# Two Helices on the Arginine-Rich Face of DarP

## The covered surface

The binder lies across a helical surface of its target that is rich in arginine, with glutamine, phenylalanine and a few acidic residues between the positive charges. The target is the dual-action ribosomal maturation protein DarP from Gammaproteobacteria, and the sequence shown may be one domain of it. All structures and binding effects described here are calculated, not measured.

Target, DarP: MNRPDDPDSAELAPQGPSKSQLKRDAHALQALGETLVALPAAQLAQVPLTEALREAIEQCRRITAHGGRYRQMQYIGKLMRGIDPAPIRAVLARFDATSAEARRRQHQVERWVEALVAGDEAVLGAFFDAHPHVDRQHLRTLARNAARELAAGRPPKARRELFRCLRDAAFGNEPLSDA

Binder, starting design: SDIDEVIAEAQRLKEELRGDDSPAAREAKTQFATAMIFGDASLASLRSVRDLLQRLVEEYRASQ

Co-folded model of the target and the binder:
Amino acid sequence: MNRPDDPDSAELAPQGPSKSQLKRDAHALQALGETLVALPAAQLAQVPLTEALREAIEQCRRITAHGGRYRQMQYIGKLMRGIDPAPIRAVLARFDATSAEARRRQHQVERWVEALVAGDEAVLGAFFDAHPHVDRQHLRTLARNAARELAAGRPPKARRELFRCLRDAAFGNEPLSDA
Amino acid sequence: SDIDEVIAEAQRLKEELRGDDSPAAREAKTQFATAMIFGDASLASLRSVRDLLQRLVEEYRASQ
């Protein structure tokens, strides 16, 4: 009688995972465990972990010896095979989206800073059209001061303040979770 | 002031890592961006991010 996992009797009925797929799944769970160990503590606290898995991860983070850390990671991988990873992956995806949004916003504010310092009216016009309540003269004063600081080799105080003003106008102090 | 100089230095170092998409570089860029966008960063934490970015730039250069 042919079993579903017999390669010579591939049936139309659903079959369980192949040996190759089980190995790939185990590697993916191992990688997920490594990701969890590497998270900042504040993020790790938000991940839905069993008590056993959380303790194992926290212990791994305290181990400095390479051999002991390797063995602890293998144990974490074993625990990972006993849980449903989907809730964990959902939280990690949220962190990634939030992190990507923060990087996108920072880059965009830097582009506006450079445009103001350079006097690029096309970029500035689009910004002012989108944010009509900003104090344009204050921003231009900061931009001129930022250019003078750079030329004199002074600390970039005005540039930092320009960044903050643009960031607040465009994004405010919104939490990262809005990504 | 010291915080202004550290931020400017961290920004320059981050730009040197434009071509480095490694997990370590991405994490360092995220720490800097989060500090700058949400504005809650001490001088000590910004110095830590700057030092991390400096080390990653040195590793990136060595790998080119």

The binder is a 64-residue miniprotein that meets the target with two helices. In the starting model, helix 1 sets D4 in a salt bridge with the target's R160, lays I3 and I7 against the same arginine, and hydrogen-bonds to the target's Q106 through Q11 and K14. Helix 2 contributes T30, F32, A33, M36, I37 and F38, which run along the target from S99 and R103 past Q106 to F163, R167 and E174. One binder residue, R26, sits close to the target's R103, a pairing of like charges.

Each design below changes the reference, which is the best design so far. A design predicted to bind better becomes the new reference; otherwise its replacements are dropped.

## Contacts along both helices

The first design makes one replacement, M to L at position 36, and is predicted to leave a weaker binder; the reference stands. In the reference, M36 lies in helix 2 against the target's F163, and its backbone hydrogen-bonds to R167. The model cannot place L36 reliably. Leucine is also oily and of similar size, so the contacts do not explain the loss.

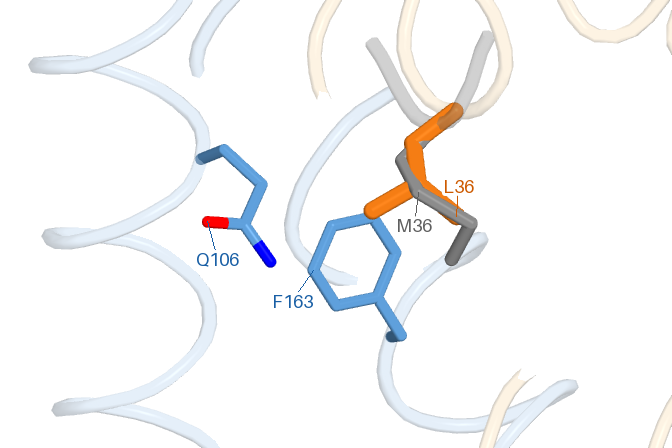
M to L at position 36, laid onto the earlier design's pose near the target's Q106 and F163, with the old side chain in gray, the new one in orange and the target's residues in blue. Throughout, dashed lines are the polar contacts of just the one model drawn; the description keeps to bonds found in a majority of the models.

I to K at position 3, Q to E at position 11 and F to K at position 38 in the binder: likely a poorer binder than the reference, which is kept. I3 rests on the target's R160, Q11 hydrogen-bonds to Q106 and touches E110, and F38 lies against E174. None of the three new side chains settles into a dependable position. A plausible reason is repulsion, since K3 brings a positive charge towards R160 and E11 a negative one towards E110, but the three effects are not separated.

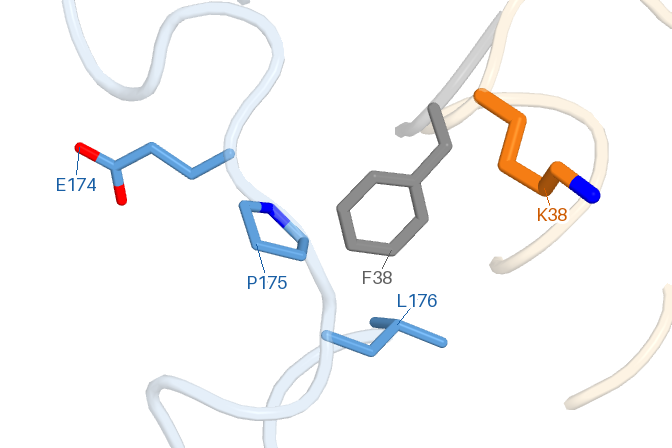
F to K at position 38, laid onto the earlier design's pose, with the target's E174, P175 and L176.

Introducing E to R at position 27, M to L at position 36 and I to V at position 37 is predicted to decrease the binder's affinity for the target, so the reference is unchanged. E27 makes only a marginal contact with the target's P40, while M36 meets F163 and I37 lies among R105, Q106 and R167. The replacements have no trustworthy placement. Valine is smaller than isoleucine and may fill the space at position 37 less well, though the drop belongs to the group.

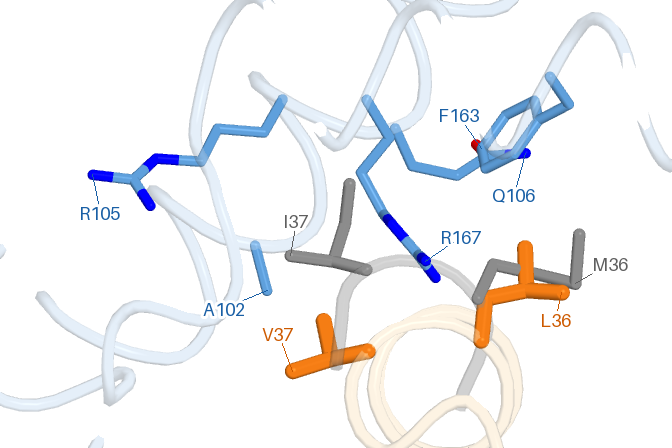
I to V at position 37 and M to L at position 36, laid onto the earlier design's pose, with the target's A102, R105, Q106, F163 and R167.

## The rim and the glutamine contact

Once T to I at position 34 is made, the interaction with the target is predicted to be undermined, and the replacement is dropped. T34, in helix 2, has only a glancing contact with the target's A102, and the model offers no firm position for I34. Isoleucine is bulkier than threonine and lacks its hydroxyl, but so slight a contact does not explain the result.

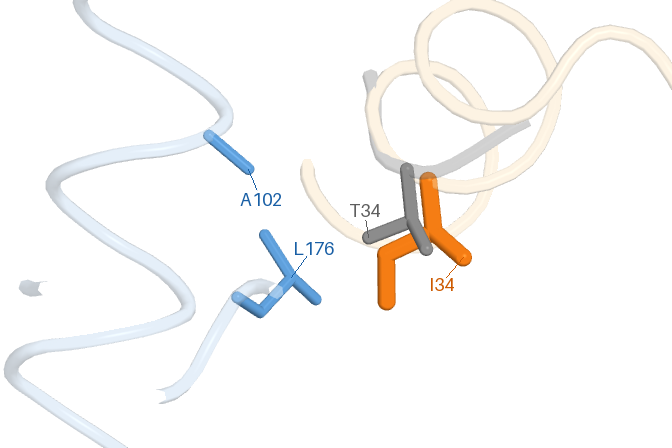
T to I at position 34, laid onto the earlier design's pose, with the target's A102 and L176.

Binding affinity following Q to R at position 11, E to S at position 27 and F to H at position 32 turns out lower in the prediction, and the reference remains. Q11 and F32 both meet the target's Q106, one from each helix, and Q11 also touches E110; E27 is at the margin near P40. The model is unsure where any of the new side chains goes. Histidine is smaller and more polar than phenylalanine, which may weaken the packing on Q106, yet no single replacement can be blamed.

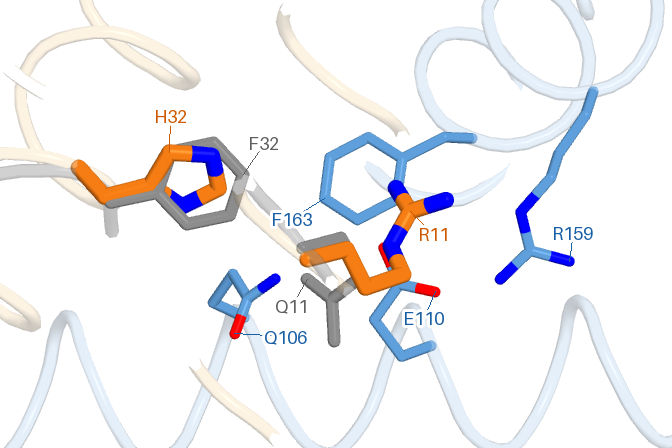
Q to R at position 11 and F to H at position 32, laid onto the earlier design's pose, with the target's Q106, E110, R159 and F163.

Binding to the target is what is examined for the variant with Q to S at position 11, T to E at position 30 and F to M at position 38, and the predicted result is a loss relative to the reference, which carries on. Q11 holds Q106 and E110, T30 touches S99 and hydrogen-bonds to R103, and F38 covers E174. The new contacts cannot be read with any certainty. Serine is much shorter than glutamine and may not reach as far, but this is only one of three simultaneous changes.

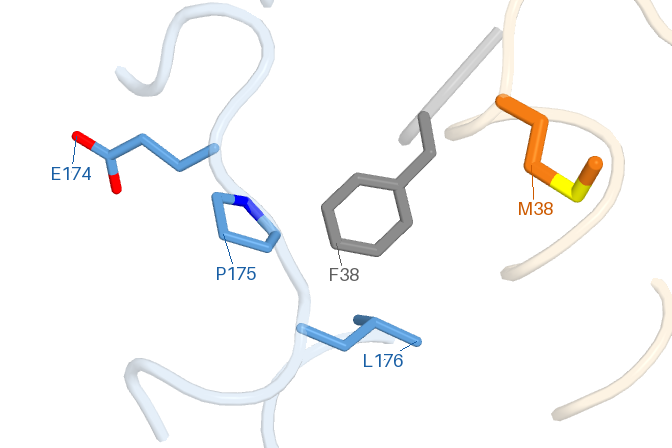
F to M at position 38, laid onto the earlier design's pose, with the target's E174, P175 and L176.

## The middle of helix 2

R to Y at position 26, T to D at position 30 and I to W at position 37 together are predicted to leave the binder weaker, and none is kept. R26 sits beside the target's R103, T30 hydrogen-bonds to that same arginine, and I37 lies against R105, Q106 and R167. The replacements remain poorly defined in the model. The tyrosine removes a like-charge pairing, which ought to help; the bulk of tryptophan at position 37 may cost more, though the group leaves this open.

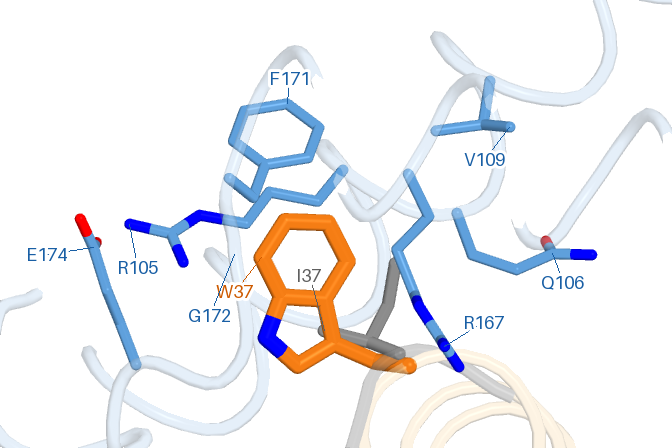
I to W at position 37, laid onto the earlier design's pose, with the target's R105, Q106, V109, R167, F171, G172 and E174.

F to A at position 32 in the binder: likely a poorer binder than the reference, which does not change. F32 lies on the target's Q106, and A32 has no clear modelled contact there. Alanine removes the whole aromatic ring, so the likely cause is lost contact area. As the only replacement, it accounts for the predicted drop by itself.

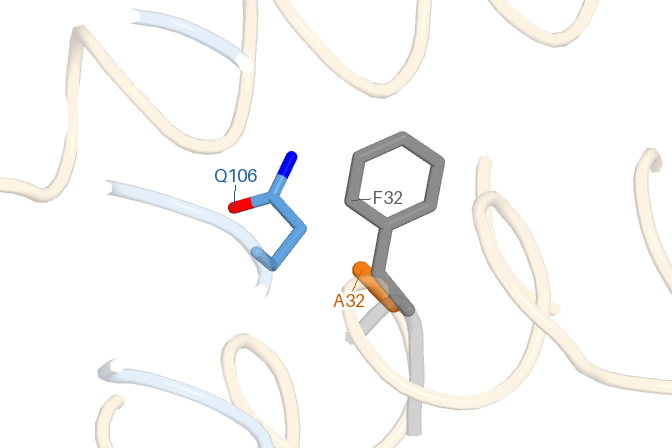
F to A at position 32, laid onto the earlier design's pose, with the target's Q106.

Introducing I to W at position 37 into the binder is predicted to decrease its affinity for the target, and isoleucine stays. I37 fits against the target's R105, Q106 and R167, whereas the model does not settle on a place for W37. Tryptophan is much larger, and it is probably too bulky for this position. Here the replacement stands alone, so the loss is its own.

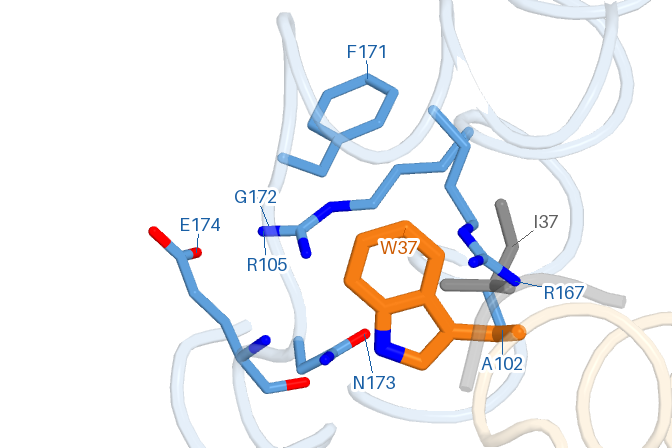
I to W at position 37, laid onto the earlier design's pose, with the target's A102, R105, R167, F171, G172, N173 and E174.

Once M to V at position 36 is made, the interaction with the target is predicted to be undermined, and methionine is retained. M36 touches the target's F163 and hydrogen-bonds to R167 through its backbone. V36 has no well-supported position. Valine is the smaller side chain and may cover F163 less fully.

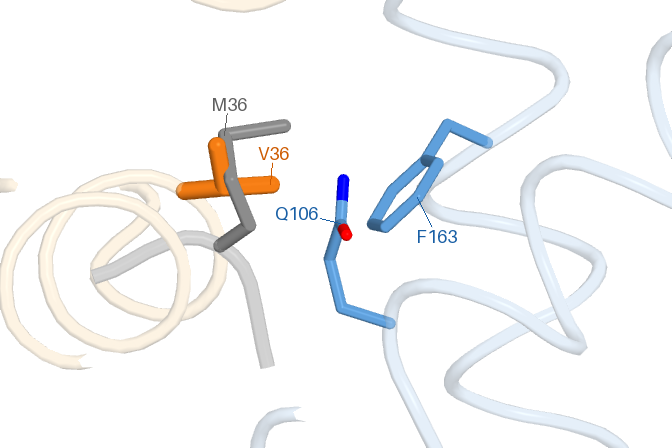
M to V at position 36, laid onto the earlier design's pose, with the target's Q106 and F163.

Binding affinity following T to I at position 30 turns out lower by prediction, and the reference keeps its threonine. T30 touches the target's S99 and hydrogen-bonds to R103, while I30 cannot be placed securely. Isoleucine's side chain has no hydrogen-bonding group, so losing the bond to R103 is the likely reason.

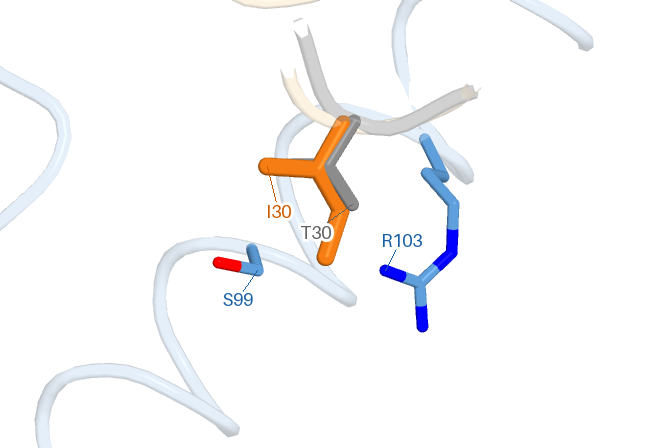
T to I at position 30, laid onto the earlier design's pose, with the target's S99 and R103.

## Helix 1 across R160

Binding to the target is what is examined for the variant with I to W at position 7, A to D at position 8 and Q to M at position 11, and the predicted result is a gain over the reference. All three are carried forward. I7 touches only the target's R160; W7 reaches R160, F163 and R164. A8 rests on P156; D8 keeps that contact and adds a salt bridge with R160. M11 gives up the hydrogen bond to Q106 and meets F163 instead. The binder also shifts, and D4 gains a salt bridge with R164 while I3 leaves R160. Added aromatic surface and negative charge among arginines probably help, but the shares of the three cannot be told apart.

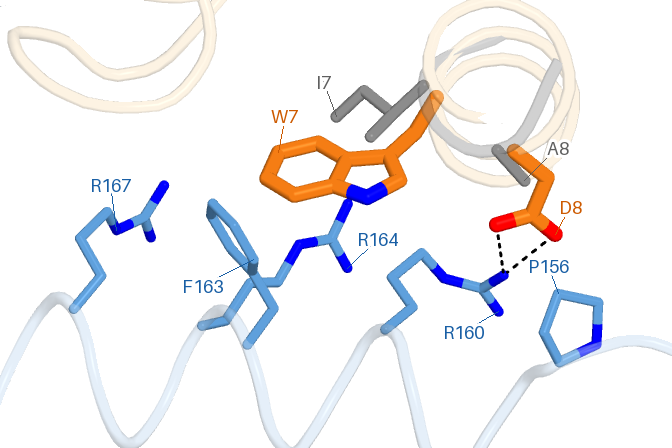
I to W at position 7 and A to D at position 8, with the old binder laid onto the new pose, near the target's P156, R160, F163, R164 and R167.

D to S at position 4, K to V at position 14 and A to M at position 33 are together predicted to leave a much weaker binder, and all three are discarded. In the new reference, D4 forms salt bridges with the target's R160 and R164, K14 forms one with E110, and A33 fits against A102, R103 and Q106. The replacements have no reliable modelled contacts. Serine and valine carry no charge, so the lost salt bridges are a likely cause, although the larger M33 may contribute.

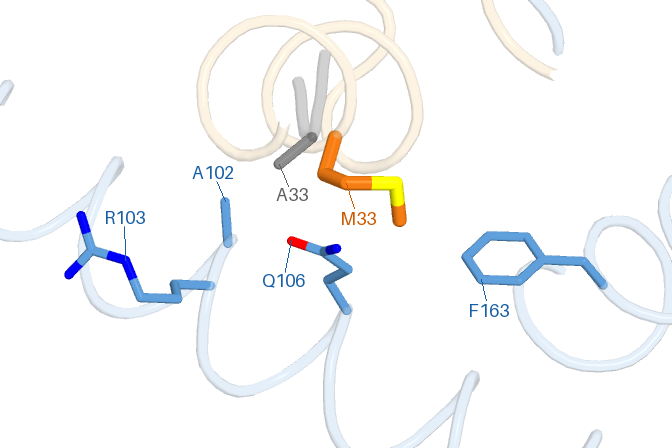
A to M at position 33, with the target's A102, R103, Q106 and F163.

## Helix 2 beyond its direct contacts

E to L at position 27 in the binder: likely a far poorer binder than the reference, which is retained. E27 only grazes the target's P40, and L27 holds no lasting contact. The binder shifts, T30 loses its hydrogen bond to R103, and F38 leaves E101 and A102. The large drop probably reflects these distant losses more than the contact with P40.

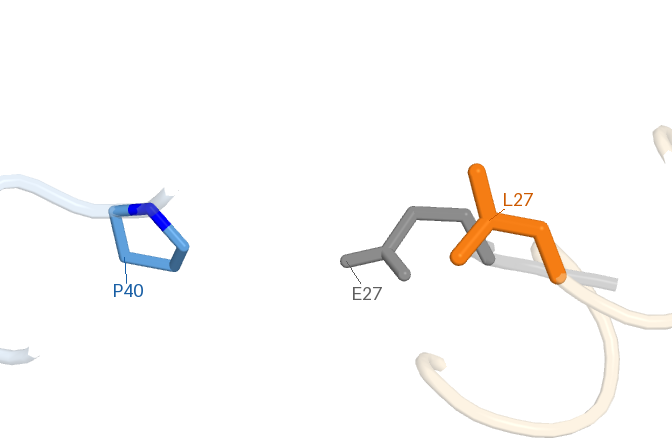
E to L at position 27, with the target's P40.

Introducing A to I at position 35 into the binder is predicted to increase its affinity for the target, and I35 joins the reference. Neither A35 nor I35 has a lasting contact with the target, and F32 even loses its contact with Q106. The contacts therefore do not explain the gain; any benefit of the larger side chain must be indirect.

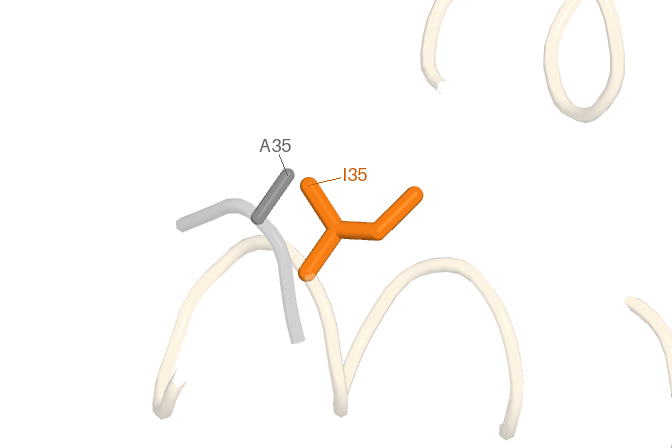
A to I at position 35, where no target residue is close enough to be drawn.

Once M to L at position 36 is made, the interaction with the target is predicted to be strengthened, and L36 is kept. Both side chains touch the target's Q106 and F163, and the backbone hydrogen bond to R167 persists, so the contacts do not account for the gain. The same replacement is predicted to weaken the starting design. Its effect evidently depends on the surrounding binder, which by now has a different helix 1, a shifted pose and I35.

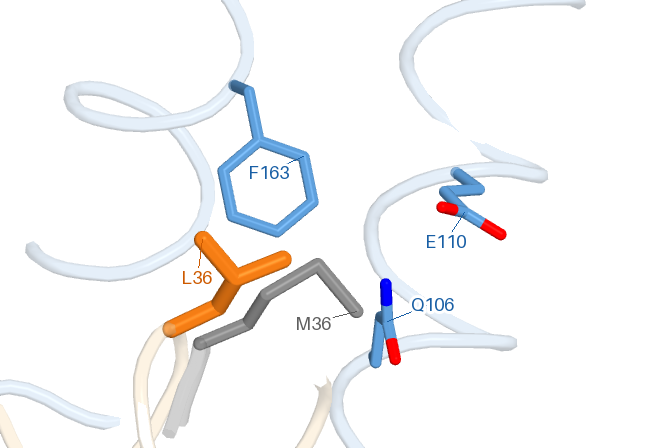
M to L at position 36, with the target's Q106, E110 and F163.

## The completed interface

This last design is the best of the series and is predicted to bind far better than the starting one. It carries W7, D8, M11, I35 and L36.

Binder, final design: SDIDEVWDEAMRLKEELRGDDSPAAREAKTQFATILIFGDASLASLRSVRDLLQRLVEEYRASQ

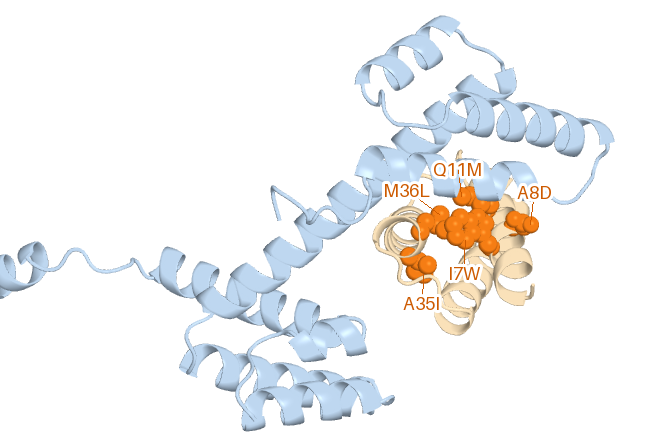
The whole final complex, with the target in pale blue, the binder in pale orange and the side chains that differ from the start as orange spheres.

## What this target wants from a binder

The predictions favor negative charge and an aromatic side chain where helix 1 crosses the target's R160 and R164. D4 and D8 supply the charge and W7 the aromatic surface, while K14 answers the lone acid E110. The support comes from grouped replacements, so the worth of each residue is uncertain. At position 11, E, R and S all appear in weaker groups and M in a stronger one, which settles little.

On helix 2, the predictions favor side chains of fitted size. Position 30 suits a small residue that can hydrogen-bond to R103: isoleucine fails alone, and acids fail in groups. Position 37 suits isoleucine, since tryptophan is too much and valine, tested only in a group, may be too little. Small A33 and aromatic F38 are best left alone, though only grouped designs test them. F32 matters in the starting design, but its contact with Q106 is later lost without a predicted penalty.

Position 36 wants an oily side chain larger than valine, and whether leucine or methionine is better depends on the rest of the binder. Residues at the rim also count: leucine at position 27 and isoleucine at position 34 are both predicted to harm binding, while isoleucine at position 35 helps without touching the target. What to avoid, then, is uncharged residues in place of the salt-bridging ones, positive charge facing the arginines, and bulk at position 37.